The target is a helix-hairpin-helix domain-containing protein from Congzhengia, possibly just one domain of it. The binding site covers a short helix and the glycine-rich loop after it.

Target sequence: MQNVNRSVIMQPENDVTFDQPQPEAVQSAVPQVININTATKEELMLLSGIGADKAEKIIEYREKEPFKKPKDITKVKGIGEKTYEALADKICVE

Starting binder, a 65-residue minibinder: DYEELRKKIIAERLEEERVSMIMTLIQIKREAKQNGASKEVEKLIDDMLDIVNDIYMYMIYLVLQ

All structures and outcomes here are computed predictions, with nothing measured at the bench. The binder presents two helices to the target, whose Met45 and Leu46 offer a hydrophobic patch between the acidic Glu42 and the loop from Leu47 to Gly51. Each candidate is made from and compared with the current lead, initially the starting binder. Mutations are always in the binder.

The first candidate has glutamine in place of Glu15 and tyrosine in place of Arg18. On the first helix, Glu15 hydrogen-bonds to target Ser48, and Arg18 to the backbone of target Met45 and Leu47. Affinity probably sinks below the current lead's. No reliable pose emerges; lost hydrogen bonds may be responsible, but the mutations cannot be separated.

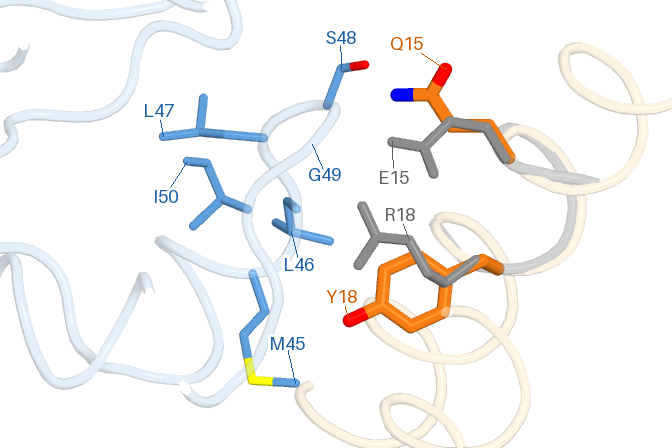
Gln15 and Tyr18 near target Met45 to Ile50, with old side chains gray, new ones orange and target residues blue. These views use one predicted model apiece and draw its polar contacts as dashes; the description keeps to bonds found in a majority of the models.

Next comes phenylalanine in place of Met57, a second-helix residue that only grazes target Gly51. Predicted affinity is higher, and this becomes the current lead. Phe57 rests on target Gly49 and Ile50, plausibly because glycine leaves the loop backbone open to a flat ring. Binder Asn53 gains a hydrogen bond to the target's Met45 backbone, while binder Asp50 loses its salt bridge to target Lys41.

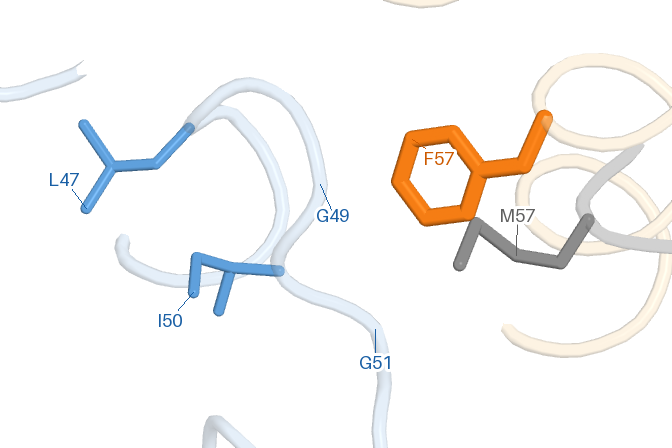
Phenylalanine in place of Met57, with target Gly49, Ile50 and Gly51.

Phenylalanine in place of Tyr56 removes a hydroxyl from a neighbor with no steady hold on the target. Modelled binding deteriorates, so tyrosine stays. The pose shifts, but Phe56 makes no lasting contact either, leaving the result unexplained.

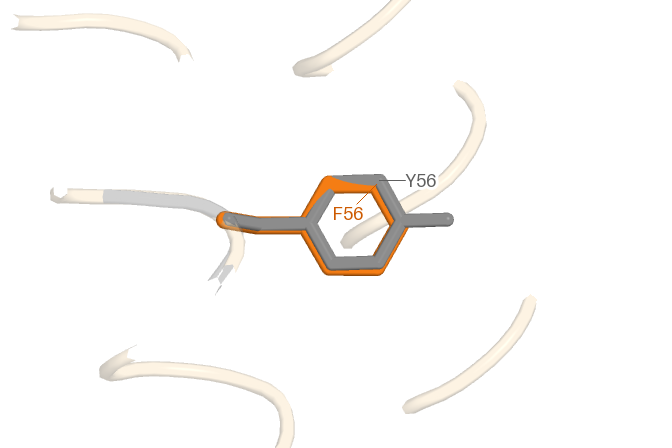
Phenylalanine in place of Tyr56, with no target residue close enough to draw.

Threonine in place of Phe57 changes the residue lying on target Gly49 and Ile50. This candidate behaves in the prediction as a severely compromised binder and is dropped. It has no dependable pose, and threonine is probably too small and polar to cover the loop.

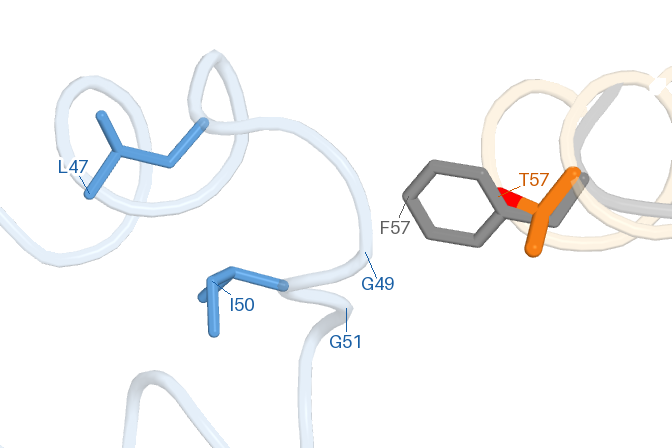
Threonine in place of Phe57, with target Leu47 and Gly49 to Gly51.

Another candidate puts lysine in place of Arg18, which now hydrogen-bonds to the backbone of target Met45 and Leu46. It is predicted to bind far less strongly and is not kept. Its placement is uncertain. Charge alone seems insufficient: arginine's broad guanidinium group can span neighboring carbonyls more readily than lysine's amine.

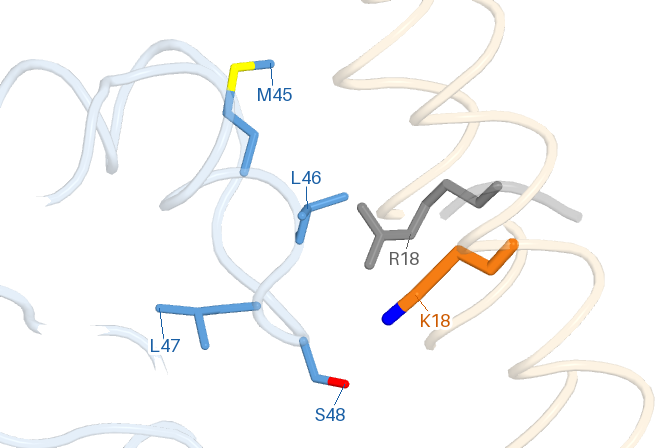
Lysine in place of Arg18, with target Met45 to Ser48.

Histidine in place of Arg30, isoleucine in place of Leu49 and leucine in place of Asp50 come together. Arg30 forms a salt bridge with target Glu43, Leu49 leans on target Glu42, and Asp50 brushes target Met45 and Ala52. The candidate loses much of its predicted affinity and is set aside. Without a trustworthy pose, the lost salt bridge is only one possible cause.

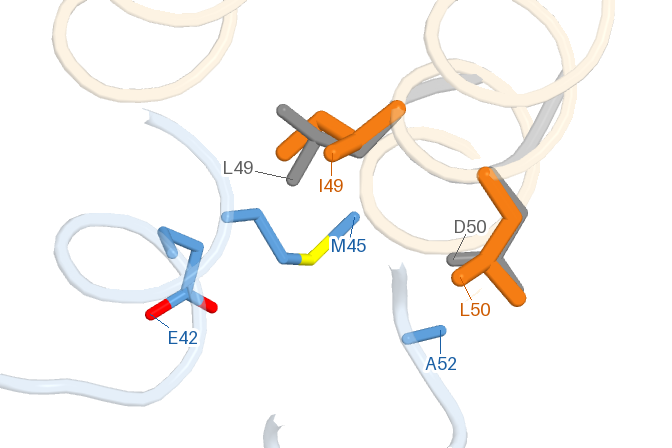
Ile49 and Leu50 in place of Leu49 and Asp50, with target Glu42, Met45 and Ala52.

The following candidate has tryptophan in place of Arg18, serine in place of Met23 and histidine in place of Phe57. The originals contact the target's backbone, Leu46 and glycine loop, respectively. Affinity probably falls far below that of the current lead, which stands. No convincing complex forms, perhaps because hydrogen bonding and hydrophobic cover are disturbed together.

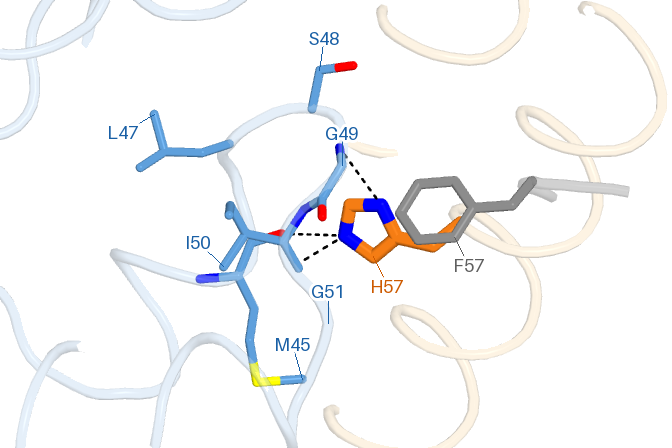
Histidine in place of Phe57, with target Met45 and Leu47 to Gly51.

Aromatic rings arrive next: phenylalanine in place of both Met23 and Asn53, and tyrosine in place of Lys29. Met23 sits on target Leu46, Asn53 hydrogen-bonds to the target's Met45 backbone, and Lys29 pairs with target Glu42. Computed affinity is much lower, and none is kept. The pose is unresolved; crowding and lost polar contacts are both plausible.

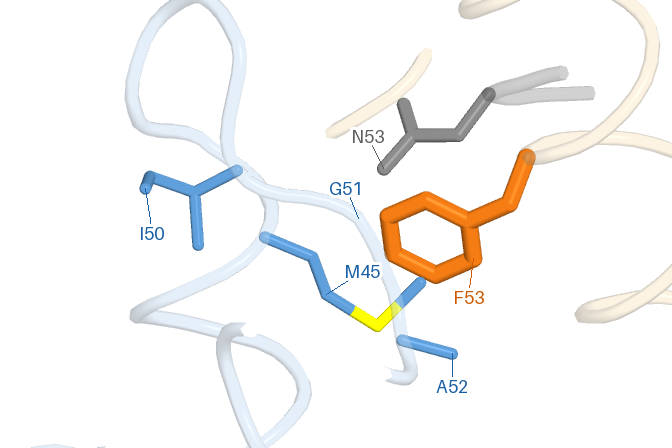
Phenylalanine in place of Asn53, with target Met45 and Ile50 to Ala52.

Alanine in place of Lys29 and threonine in place of Leu49 alter residues that meet target Glu42, by salt bridge and packing respectively. Binding probably deteriorates, and the current lead remains. In a shifted pose, Ala29 has no steady partner, Thr49 moves onto target Met45, and binder Phe57 leaves target Ile50. New packing on Met45 apparently cannot offset the losses.

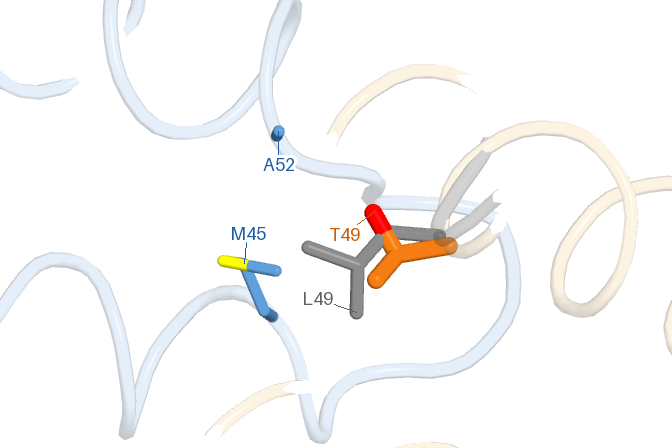
Threonine in place of Leu49, with target Met45 and Ala52.

Alanine in place of Lys29 is then tried alone, removing that partner of target Glu42 while keeping binder Leu49. It models as a badly compromised binder and is discarded. No settled pose appears, suggesting that the salt bridge helps position the binder. Why the accompanying threonine softens the loss is unclear.

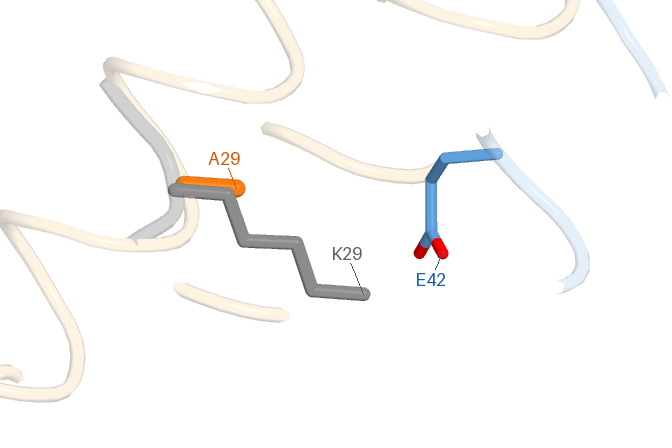
Alanine in place of Lys29, with target Glu42.

Aspartate in place of Glu15 and glycine in place of Phe57 shorten residues that rest on the target loop, at Ser48 and at Gly49 and Ile50. The candidate is expected to bind less strongly and goes no further. The binder shifts, Asp15 hydrogen-bonds to the backbone of target Ala29, and Gly57 has no stable contact. Uncovering the loop is a likely cost.

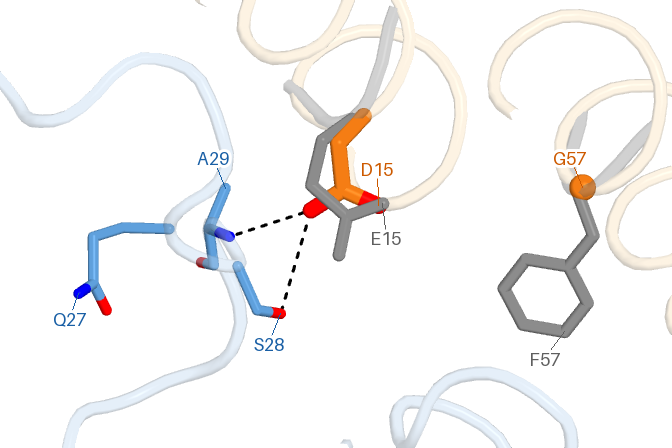
Asp15 and Gly57 in place of Glu15 and Phe57, with target Gln27 to Ala29.

Tyrosine in place of Arg18 returns on its own, replacing the hydrogen-bond donor to the target's Met45 and Leu46 backbone. The binder loses a great deal of predicted affinity, so arginine stays. There is no credible pose, and a lone hydroxyl on a rigid ring probably cannot reproduce arginine's bonds.

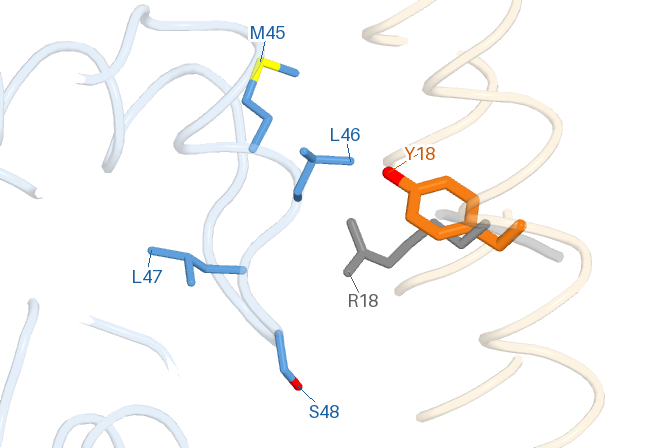
Tyrosine in place of Arg18, with target Met45 to Ser48.

Aspartate in place of Arg18 and asparagine in place of Arg30 remove the arginines engaging the target's backbone and Glu43. Affinity probably sinks far below the current lead's, and both are dropped. The complex is poorly defined. Aspartate cannot donate hydrogen bonds to carbonyls, though the other mutation may also contribute.

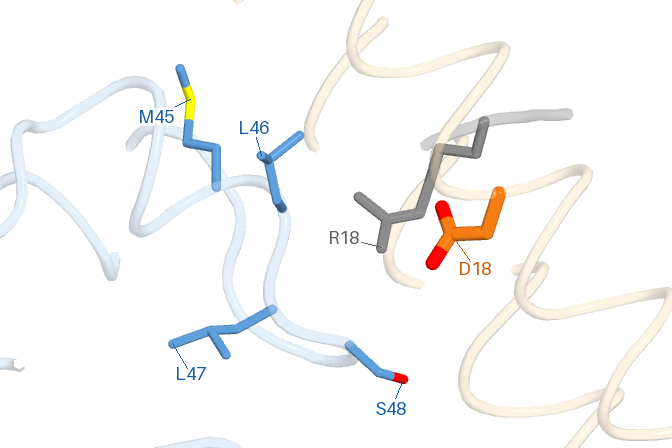
Aspartate in place of Arg18, with target Met45 to Ser48.

Methionine in place of Ile26 is paired with arginine in place of Lys29. Ile26 lies against target Glu42 and Leu46, and Lys29 bridges to Glu42. Predicted affinity is similar, so the current lead is retained. The pose moves: Met26 additionally reaches target Met45, while Arg29 sits near the like charge of target Lys41. Binder Arg30 takes over the Glu42 salt bridge, and gains and losses may cancel.

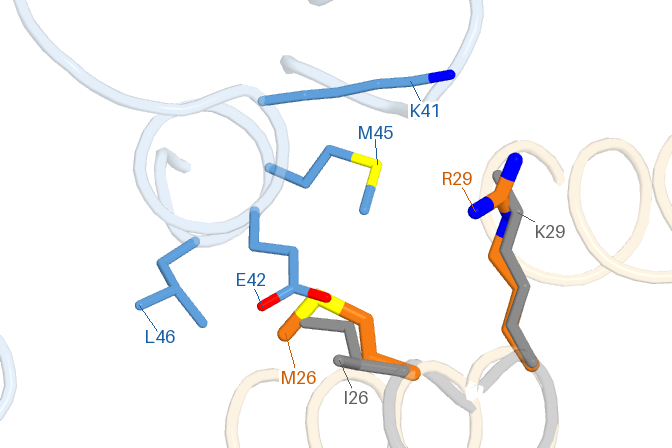
Met26 and Arg29 in place of Ile26 and Lys29, with target Lys41, Glu42, Met45 and Leu46.

Leucine in place of Asp50 now appears alone, at a position only skimming target Met45 and Ala52. Binding probably deteriorates sharply, and the mutation is left behind. With no reliable pose, the cause is uncertain, though leucine may be too long for this space.

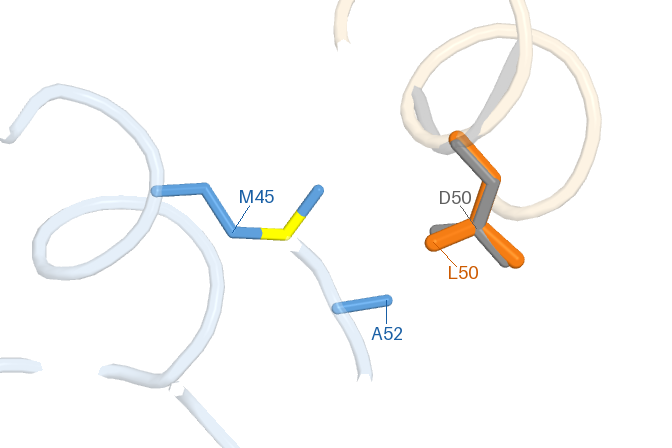
Leucine in place of Asp50, with target Met45 and Ala52.

Valine in place of that same Asp50 comes with leucine in place of Ile22, which touches target Leu46. The candidate behaves in the model as a greatly improved binder and becomes the current lead. Leu22 covers both target Met45 and Leu46, and Val50 settles on target Ala52, although binder Asn53 loses its backbone hydrogen bond. Better hydrophobic fit is the likely reason, but neither mutation can be credited alone.

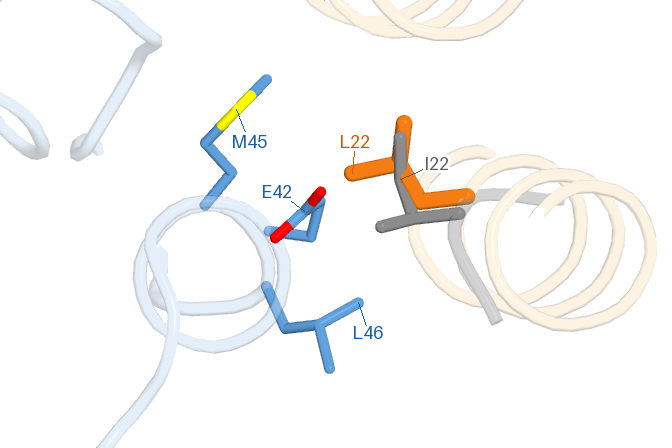
Leucine in place of Ile22, with target Glu42, Met45 and Leu46.

Next are asparagine in place of Gln27, serine in place of Asp46 and isoleucine in place of Leu49. Gln27 has no regular target contact, Asp46 lies near the like-charged target Glu42, and Leu49 now just grazes target Glu42 and Met45. The binder is predicted to bind more strongly, and all three are carried forward. Ser46 hydrogen-bonds to Glu42, Ile49 packs against it, and Asn27 remains unengaged. Trading repulsion for a hydrogen bond plausibly helps, though that effect is not isolated.

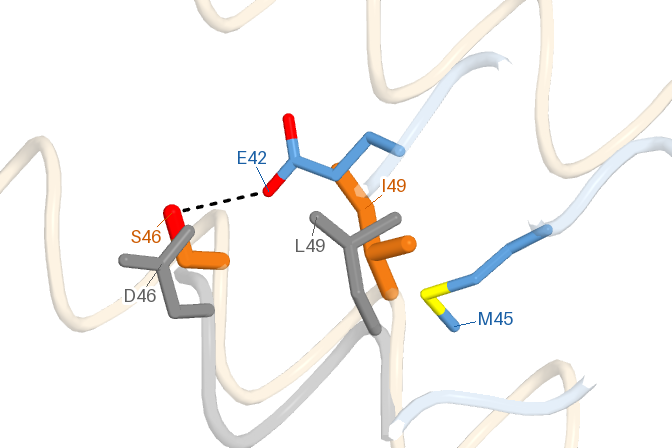
Ser46 and Ile49 in place of Asp46 and Leu49, with target Glu42 and Met45.

Alanine in place of Val19 accompanies phenylalanine in place of Val50. Val19 lightly touches target Leu46, and Val50 rests on target Ala52. The candidate loses much predicted affinity and is not adopted. Ala19 still grazes Leu46, while Phe50 spreads across target Lys41, Met45 and Ala52 in a shifted pose. As with leucine, bulk here may displace the binder, though Ala19 could share the blame.

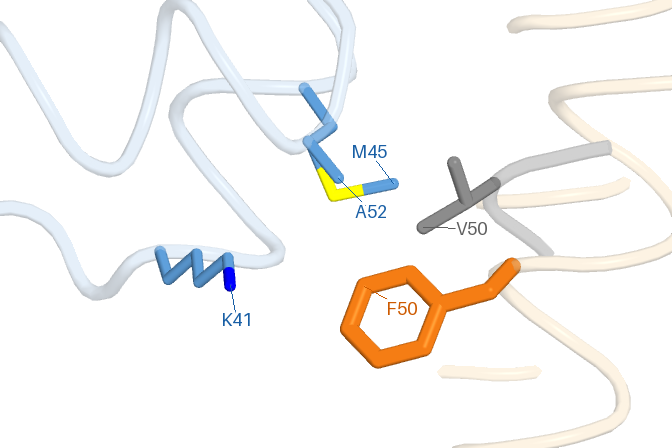
Phenylalanine in place of Val50, with target Lys41, Met45 and Ala52.

The best design overall carries Leu22, Asn27, Ser46, Ile49, Val50 and Phe57. It is predicted to bind far better than the starting binder, with a confidently modelled interface.

Final sequence: DYEELRKKIIAERLEEERVSMLMTLINIKREAKQNGASKEVEKLISDMIVIVNDIYFYMIYLVLQ

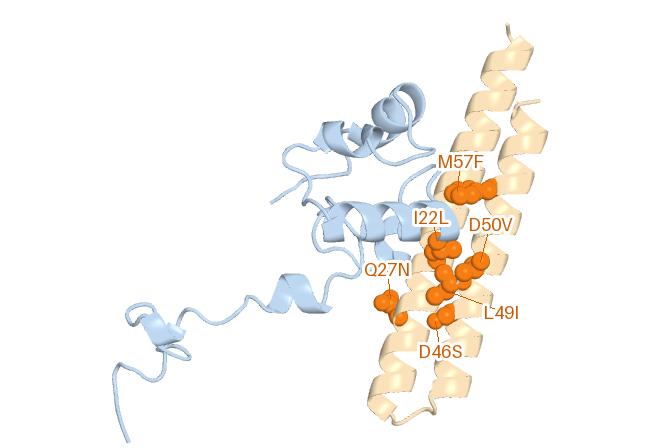
The final complex, target pale blue and binder pale orange, with side chains that differ from the start as orange spheres.

The predictions favor a fitted hydrophobic center with polar anchors on either side. Binder Leu22, Met23 and Ile26 cover target Leu46, with Leu22 and Asn53 against target Met45. At the target loop, the preference is for arginine at binder position 18 to hydrogen-bond to the backbone, and phenylalanine at 57 to lie over Gly49 and Ile50, with binder Glu15 beside Ser48. Target Glu42 appears to want a positive partner, here binder Lys29, supported by a small hydroxyl side chain at 46 and isoleucine at 49. Opposite target Ala52, the favored design has a compact valine at binder position 50.

The predictions argue against replacing binder Arg18, even with lysine, leaving target Glu42 without a salt bridge, shrinking binder position 57, or putting leucine or phenylalanine at 50. An acid facing Glu42 is probably best avoided too, and binder Tyr56 is worth keeping despite its lack of steady contact.